Tuning a helical minibinder against CyaY

A tryptophan lies on the beta sheet of CyaY, an iron-sulfur cluster assembly protein from Gammaproteobacteria, and a 78-residue minibinder rests its second and third helices across it. All structures and binding outcomes here come from computation, and none has been measured.

Target sequence: MEAQEFHAKADELFLAIEQWLETESDDIDFESQEGLLTIILPNTQRLIFSRQTSLGEIWLASPQGAYHFQYQNGAWRTRQDQLLLETLVAIVEAQANIRLDLTHFGK

Starting binder: MKTKEELIKEIKELLKEIKKMLFEMGPENPERKAYLEFVEIVENNIENYSIEQIEDFYEGTKELKKEIKAEYEKYLSQ

Folding the sequences together gives this model.
């Protein structure tokens, strides 16, 4: 994937995640900065999405794991075929007991 | 075969090397801030990650070091 296409896909993803989180819960905060999306949970734990442009990957760091996502077959996924959005849902549920409804994503 | 503890030690060394190169290339680079914040979360939690997550992170960090080192060598030659 060329760098311009990577950034366009990553921009689209980060914007959609931000909009989704705002509609799903009043208890989740986030900060957006160059190449970084930080999600702040009510217990002050943080999840960080980071763009790794030289690798064409989006990395996620969390209290329960770190993940490397590539855009493949229309979705961001790990080499183990874990979907980014499902991973985020699972982490937020486990860390903060907040349910995110994937059927609302991108709407 | 490397143990979980050996992998974590090697990962921490790689992260420190990458940090040093990023800092020498420029103090106001937004990639430095993003890198530092990402690494803080990983280092605070890596002992609780599964061996599979640690192995995957180790391989990814080696790839990142290669890319940053190439940029750093260009920086030094400029």
């Amino acid at each position: 994937m060329e760098a311009q296409e990577f950034h366009a896909k990553a921009d689209e993803l980060f914007l959609a995640i931000e909009q989704w989180l705002e509609t799903e819960s009043d208890d989740i905060d986030f900060e957006s900065q160059e190449g970084l999306l930080t999600i702040i949970l009510p217990n002050t734990q943080r999840l960080i999405f980071s763009r790794q442009t030289s690798l064409g990957e989006i990395w996620l760091a969390s209290p329960q794991g770190a993940y490397h996502f590539q855009y493949q077959n229309g979705a961001w996924r790990t080499r183990q075929d874990q979907l980014l959005l499902e991973t985020l849902v699972a982490i937020v549920e486990a860390q903060a007991n907040i349910r995110l409804d994937l059927t609302h994503f991108g709407k | 075969m490397k143990t979980k503890e050996e992998l974590i030690k090697e990962i921490k060394e790689l992260l420190k090397e990458i940090k040093k190169m990023l800092f020498e290339m420029g103090p106001e680079n937004p990639e430095r801030k993003a890198y530092l914040e990402f690494v803080e979360i990983v280092e605070n939690n890596i002992e609780n990650y599964s061996i599979e997550q640690i192995e995957d992170f180790y391989e990814g960090t080696k790839e990142l070091k290669k890319e940053i080192k190439a940029e750093y060598e260009k920086y030094l030659s400029q």

The tryptophan is the target's Trp59. Substitutions are always in the binder, and each round is compared with the current lead, initially the starting design.

Round 1 tries Phe38Arg in helix 2, where the phenyl ring packs against the target's Trp59, Leu60 and Ala61. Predicted affinity is far lower. Arginine still reaches Trp59 and Ala61, but loses Leu60, and the binder shifts its position. Burying a charge on this nonpolar patch is probably costly.

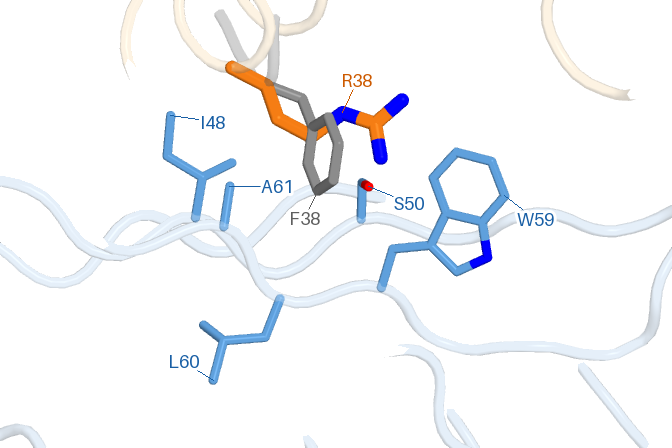
Phe38Arg near target Ile48, Trp59 and Ala61, with the old side chain gray, the new one orange and target residues blue. Here and below, any dashes link polar atoms that lie close in one sampled model; the description keeps to bonds found in a majority of the models.

Round 2 combines Lys33Thr, Phe38Trp, Glu63Tyr and Glu67Leu. Besides the Phe38 contacts, Glu63 forms a salt bridge with target Arg79, Glu67 grazes target Ser54 and Leu55, and Lys33 has no regular partner. The set ranks lower. Trp38 extends to target Ile48 and Ser50, and Tyr63 and Leu67 both meet Leu55, but the salt bridge is gone. That loss may matter, though no substitution is isolated.

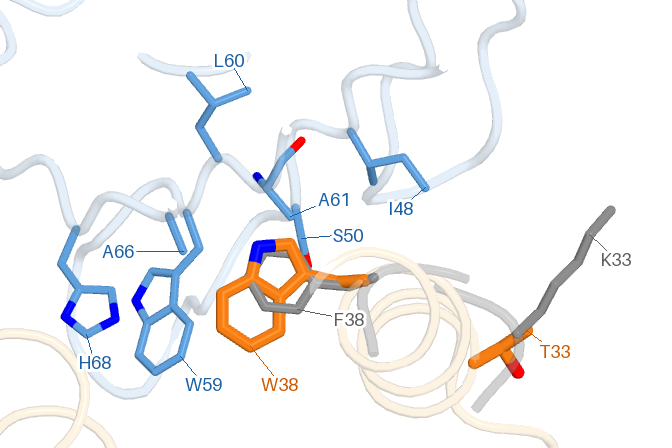
Phe38Trp and Lys33Thr, with target Ile48, Ser50, Trp59 and Ala61.

Round 3 makes Glu67Tyr alone, at the helix 3 position skimming the target's Ser54 and Leu55. Predicted binding is weaker. The ring only brushes Ser54, and binder Gln53 loses its hydrogen bond to the backbone of target Gln64. The added bulk seems to find no useful surface.

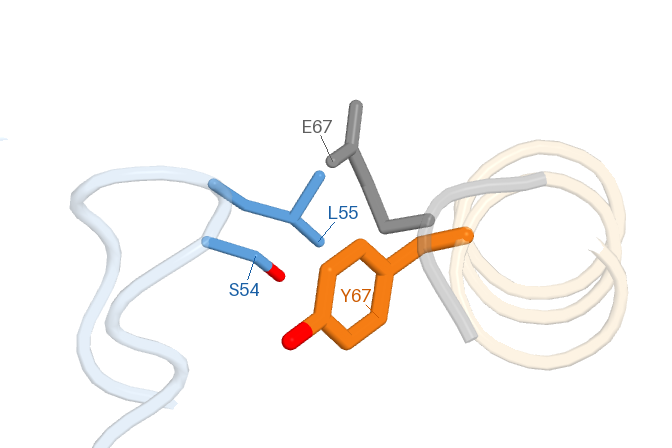
Glu67Tyr beside target Ser54 and Leu55.

In round 4, Ile41Val shortens a helix 2 side chain lying against target Arg46, Ile48, Ala61 and Ser62. This is expected to enhance affinity, and it becomes the current lead. Valine keeps all but Arg46, while binder Phe38 now reaches Ile48. A smaller residue may let the helix settle better onto the sheet.

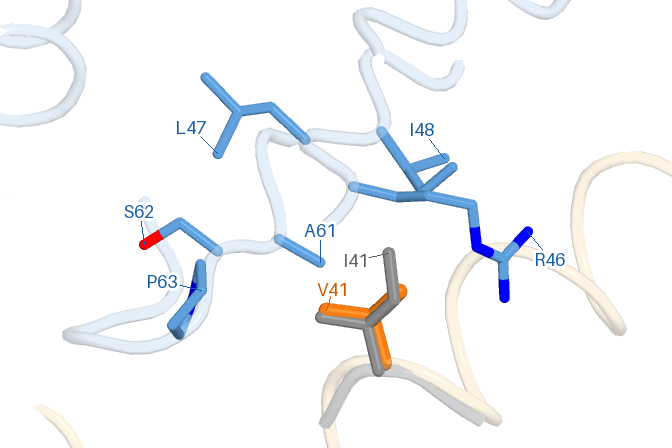
Ile41Val among target Arg46, Ile48, Ala61 and Ser62.

Round 5 tests Glu31Arg, replacing a helix 2 carboxylate that hydrogen bonds to both the backbone and side chain of target Thr53. The swap is predicted to destabilize the complex severely. Arginine finds no lasting contact, probably because it cannot accept hydrogen bonds as glutamate does.

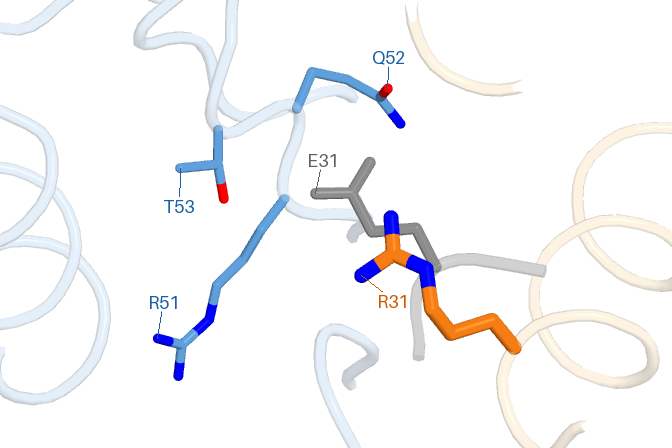
Glu31Arg next to target Arg51, Gln52 and Thr53.

Round 6 changes helix 3 with Gln53Gly, Glu59Leu, Leu64Phe and Glu67Lys. Gln53 hydrogen bonds to target Tyr67, Leu64 sits against target Gln52, Leu55 and Trp59, Glu67 touches target Ser54, and Glu59 has no regular partner. The variant ranks far lower. Phe64 keeps the same neighbors and Lys67 meets Leu55, but Gly53 gives up the hydrogen bond. Glycine may also loosen the helix, though the blame cannot be divided.

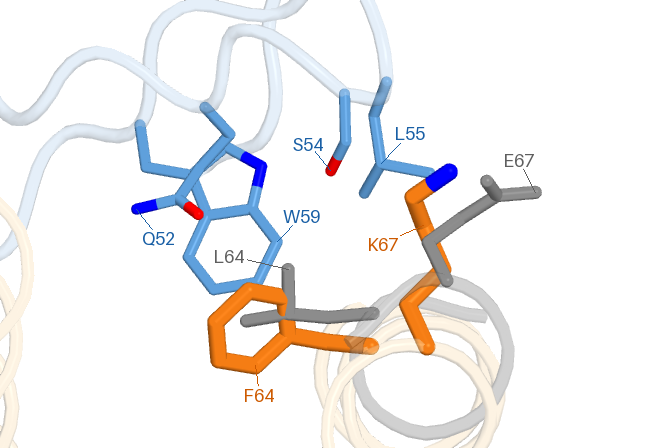
Leu64Phe and Glu67Lys, with target Gln52, Ser54, Leu55 and Trp59.

Round 7 brings Ala34Leu, where a helix 2 methyl group rests on the target's Leu36. Predicted affinity is lower. Leucine adds a contact with target Gly35, but binder Glu31 loses its bond to the Thr53 backbone, suggesting that the larger residue nudges this end of the helix out of place.

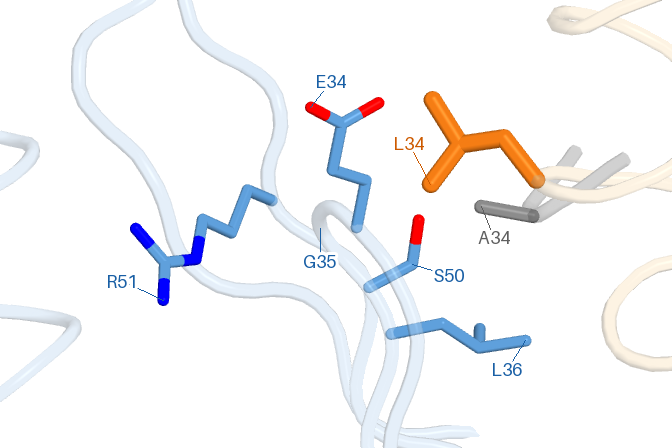
Ala34Leu against target Glu34, Gly35 and Leu36.

Round 8 tries Phe38Tyr on the ring that now covers target Ile48, Ser50, Trp59, Leu60 and Ala61. This is expected to reduce affinity. Tyrosine hydrogen bonds to target His68 but leaves Ile48, and binder Phe57 loses touch with Trp59. The new bond apparently does not repay the disturbed packing.

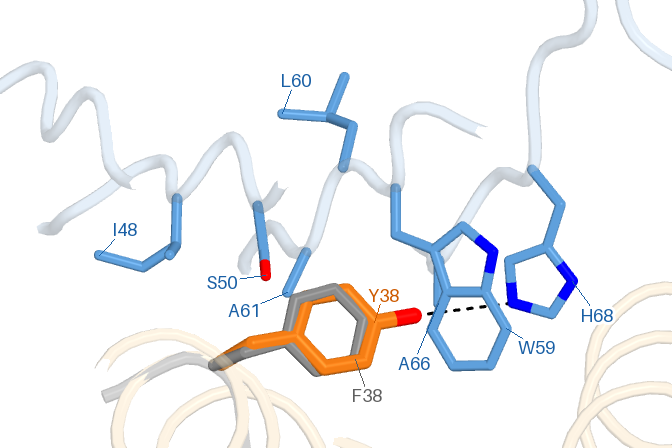
Phe38Tyr near target Ile48, Trp59, Ala61 and His68.

In round 9, Pro30Ala replaces a proline early in helix 2 that leans on target Glu34. Predicted binding is stronger, so Ala30 is carried forward. It keeps that contact, while binder Glu31 gains packing with target Arg51 and Gln52, and binder Arg32 hydrogen bonds to Gln52. Removing the rigid ring may let this turn fit better.

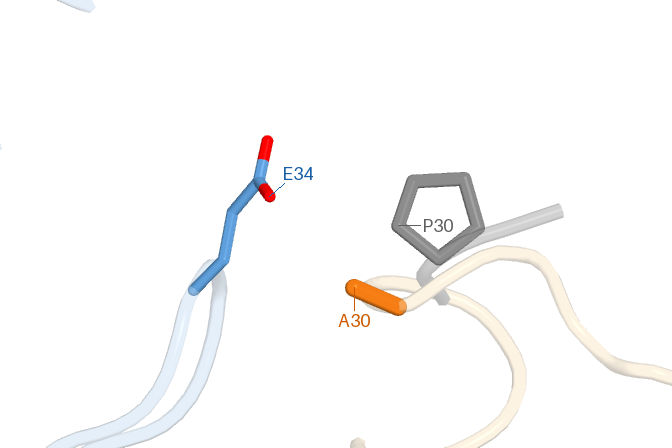
Pro30Ala beside target Glu34.

Round 10 makes Gly60Ala in helix 3, where glycine hardly reaches the target's Trp59 and His68. The substitution is predicted to stabilize the complex and joins the current lead. The methyl group packs against both rings, probably filling a small gap, and alanine also suits a helix better than glycine.

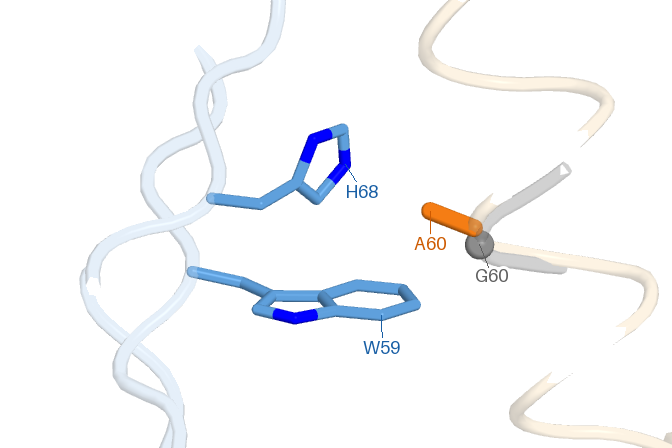
Gly60Ala facing target Trp59 and His68.

Round 11 tests Val42Gln, at a helix 2 position lightly touching target Ala61 and Ala66. Predicted affinity is much lower. Glutamine packs on both alanines, but binder Asp56 loses its hydrogen bond to target His68, and the salt bridge from binder Glu63 to target Arg79 disappears. A longer polar group in this nonpolar spot may displace helix 3.

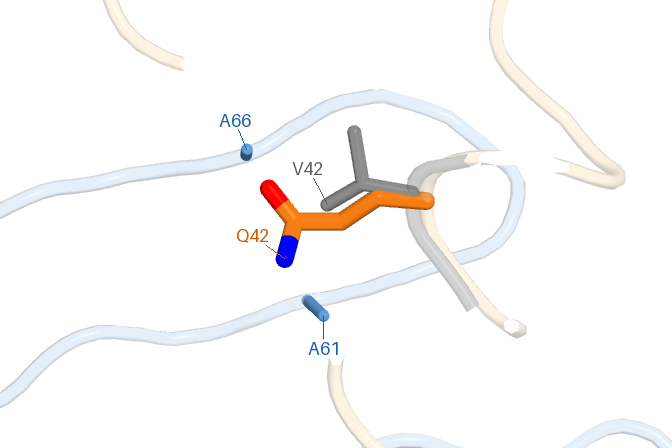
Val42Gln over target Ala61 and Ala66.

Round 12 tries Ala60Phe, enlarging the side chain that meets target Trp59 and His68. It ranks far lower. Phenylalanine touches the same rings, yet the Asp56 hydrogen bond and Glu63 salt bridge again vanish. The gap is probably too shallow for a ring, which would prop the helix away.

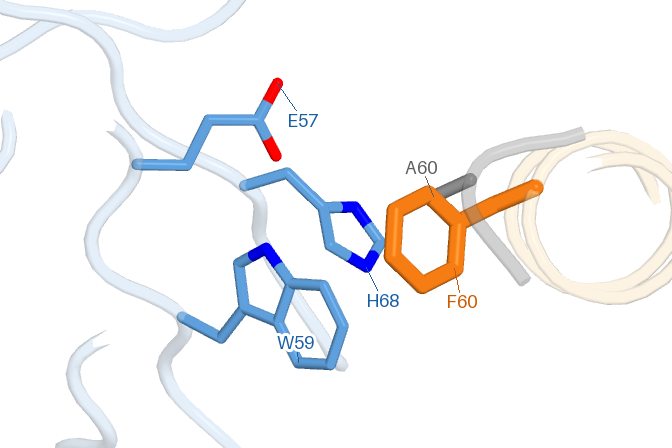
Ala60Phe with target Glu57, Trp59 and His68.

In round 13, Val41Ser replaces the valine resting on target Ile48, Ala61 and Ser62. Predicted binding is about the same, and valine stays. Serine only skims those residues, suggesting that avoiding bulk matters more here than nonpolar contact does.

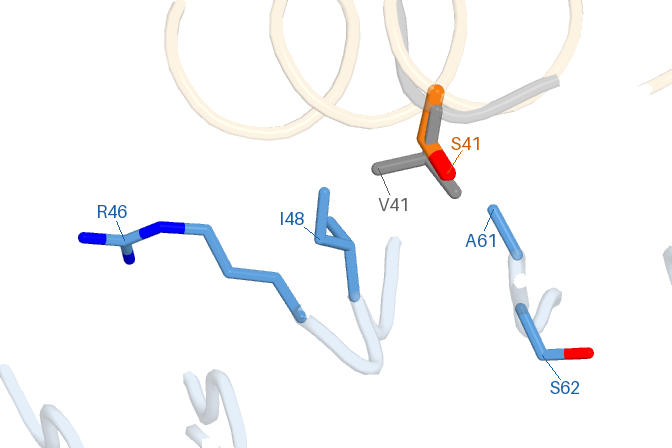
Val41Ser near target Ile48, Ala61 and Ser62.

Round 14 makes Ala30Val at the contact with target Glu34. The ranking hardly moves, so alanine remains. Valine also reaches target Leu36, but binder Glu31 loses packing against target Thr53. Either small residue seems an acceptable replacement for proline.

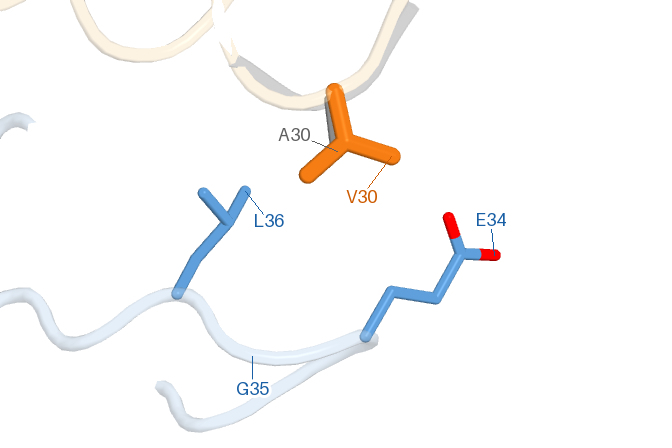
Ala30Val beside target Glu34, Gly35 and Leu36.

Round 15 combines Tyr35Phe, Gln53Asn, Glu67Lys and Ala70Glu. Beforehand, Tyr35 touches target Trp59, Gln53 touches target Gly65, Glu67 touches target Ser54 and Leu55, and Ala70 has no regular partner. Predicted affinity is higher, and all four enter the current lead. Phe35 packs on target Gln52, Asn53 hydrogen bonds to the backbone of target Ala66, Lys67 lies on Leu55, and Glu70 stays free. Binder Glu63 also leaves its like-charge contact with target Glu57. That relief and the new bond could both help, but no substitution can be credited alone.

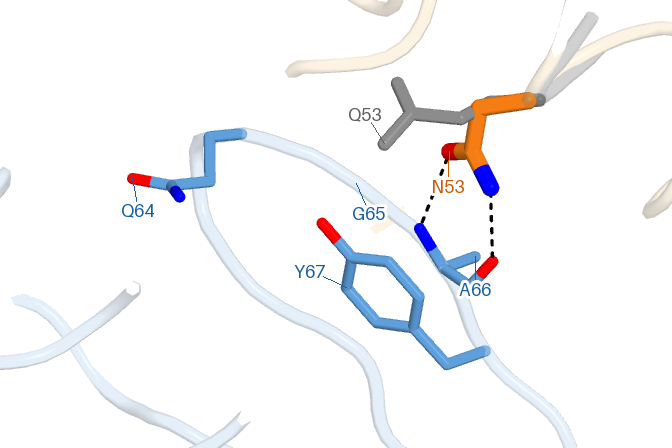
Gln53Asn along target Gln64, Gly65, Ala66 and Tyr67.

Round 16 tests Glu71Thr, where helix 3 only brushes target Ser54. Predicted affinity is essentially unchanged, and glutamate is kept. Threonine makes no lasting contact, so this position probably lies beyond the useful interface.

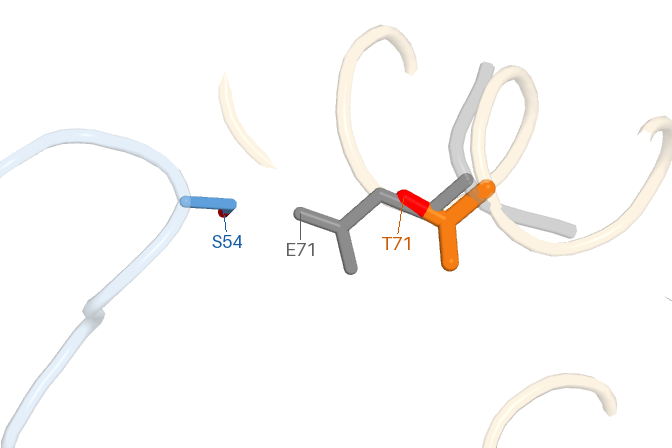
Glu71Thr near target Ser54.

Round 17 groups Glu5Lys, Phe35Tyr, Glu43Val and Ala60Gly. Phe35 rests on target Gln52 and Ala60 on target Trp59 and His68, while neither glutamate regularly meets the target. Together they are expected to reduce affinity sharply. Tyr35 loses its contact, and Gly60 merely grazes target His68 and Arg79. Given round 10, the missing methyl probably explains part of the drop.

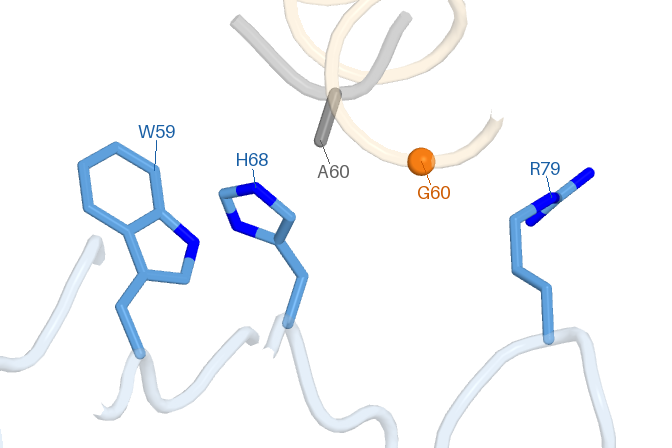
Ala60Gly with target Trp59, His68 and Arg79.

Round 18 tries Lys67Arg on the side chain lying across target Leu55. Predicted binding is similar, and lysine stays. Arginine keeps that packing and adds a hydrogen bond to the backbone of target Ser54, which may be worth little at the edge of the site, where water competes.

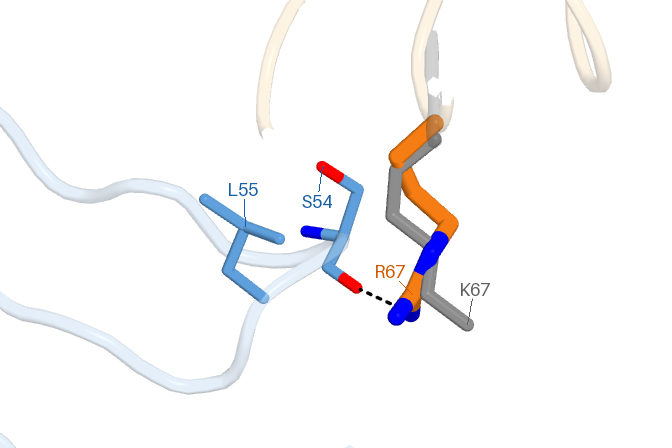
Lys67Arg beside target Ser54 and Leu55.

In round 19, Glu37Asp shortens a helix 2 acid that touches target Ile48. It ranks about level and is not adopted. Aspartate keeps the contact, so the extra length appears unimportant.

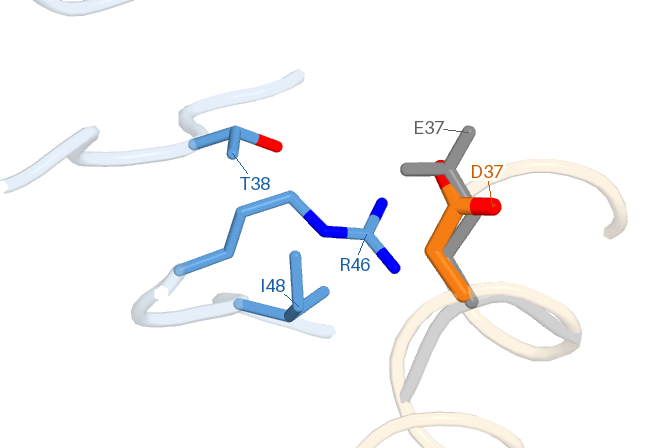
Glu37Asp near target Thr38, Arg46 and Ile48.

The best design is therefore the one from round 15, carrying Pro30Ala, Tyr35Phe, Ile41Val, Gln53Asn, Gly60Ala, Glu67Lys and Ala70Glu. It ranks far higher than the start, and its interface is predicted with confidence.

Final binder: MKTKEELIKEIKELLKEIKKMLFEMGPENAERKAFLEFVEVVENNIENYSIENIEDFYEATKELKKKIKEEYEKYLSQ

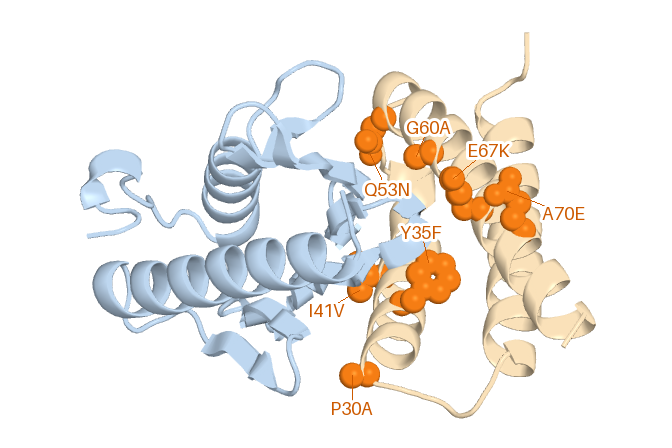
The final complex, with the target pale blue, the binder pale orange and side chains that differ from the start as orange spheres.

The predictions favor a close, nonpolar fit around the target's Trp59. Binder position 38 does best as phenylalanine, spanning target Ile48 to Ala61, with the binder's Phe57 and Leu64 also packing on the tryptophan. The surrounding binder residues should be small: alanine at 34 and 60, alanine or valine at 30, valine or serine at 41, and valine at 42.

Around the rim, the favored design keeps binder Glu31 bonded to target Thr53, Asp56 to target His68 and Glu63 to target Arg79, while binder Tyr49 and Asn53 bond to the backbone of target Ser62 and Ala66. Of these, only Glu31 is tested alone. Lysine or arginine serves at binder position 67, and positions 37 and 71 tolerate the changes tried. The predictions argue against a charge or hydroxyl at 38, arginine at 31, tyrosine at 67, and larger side chains at 34, 42 or 60, which touch the target but cost hydrogen bonds nearby.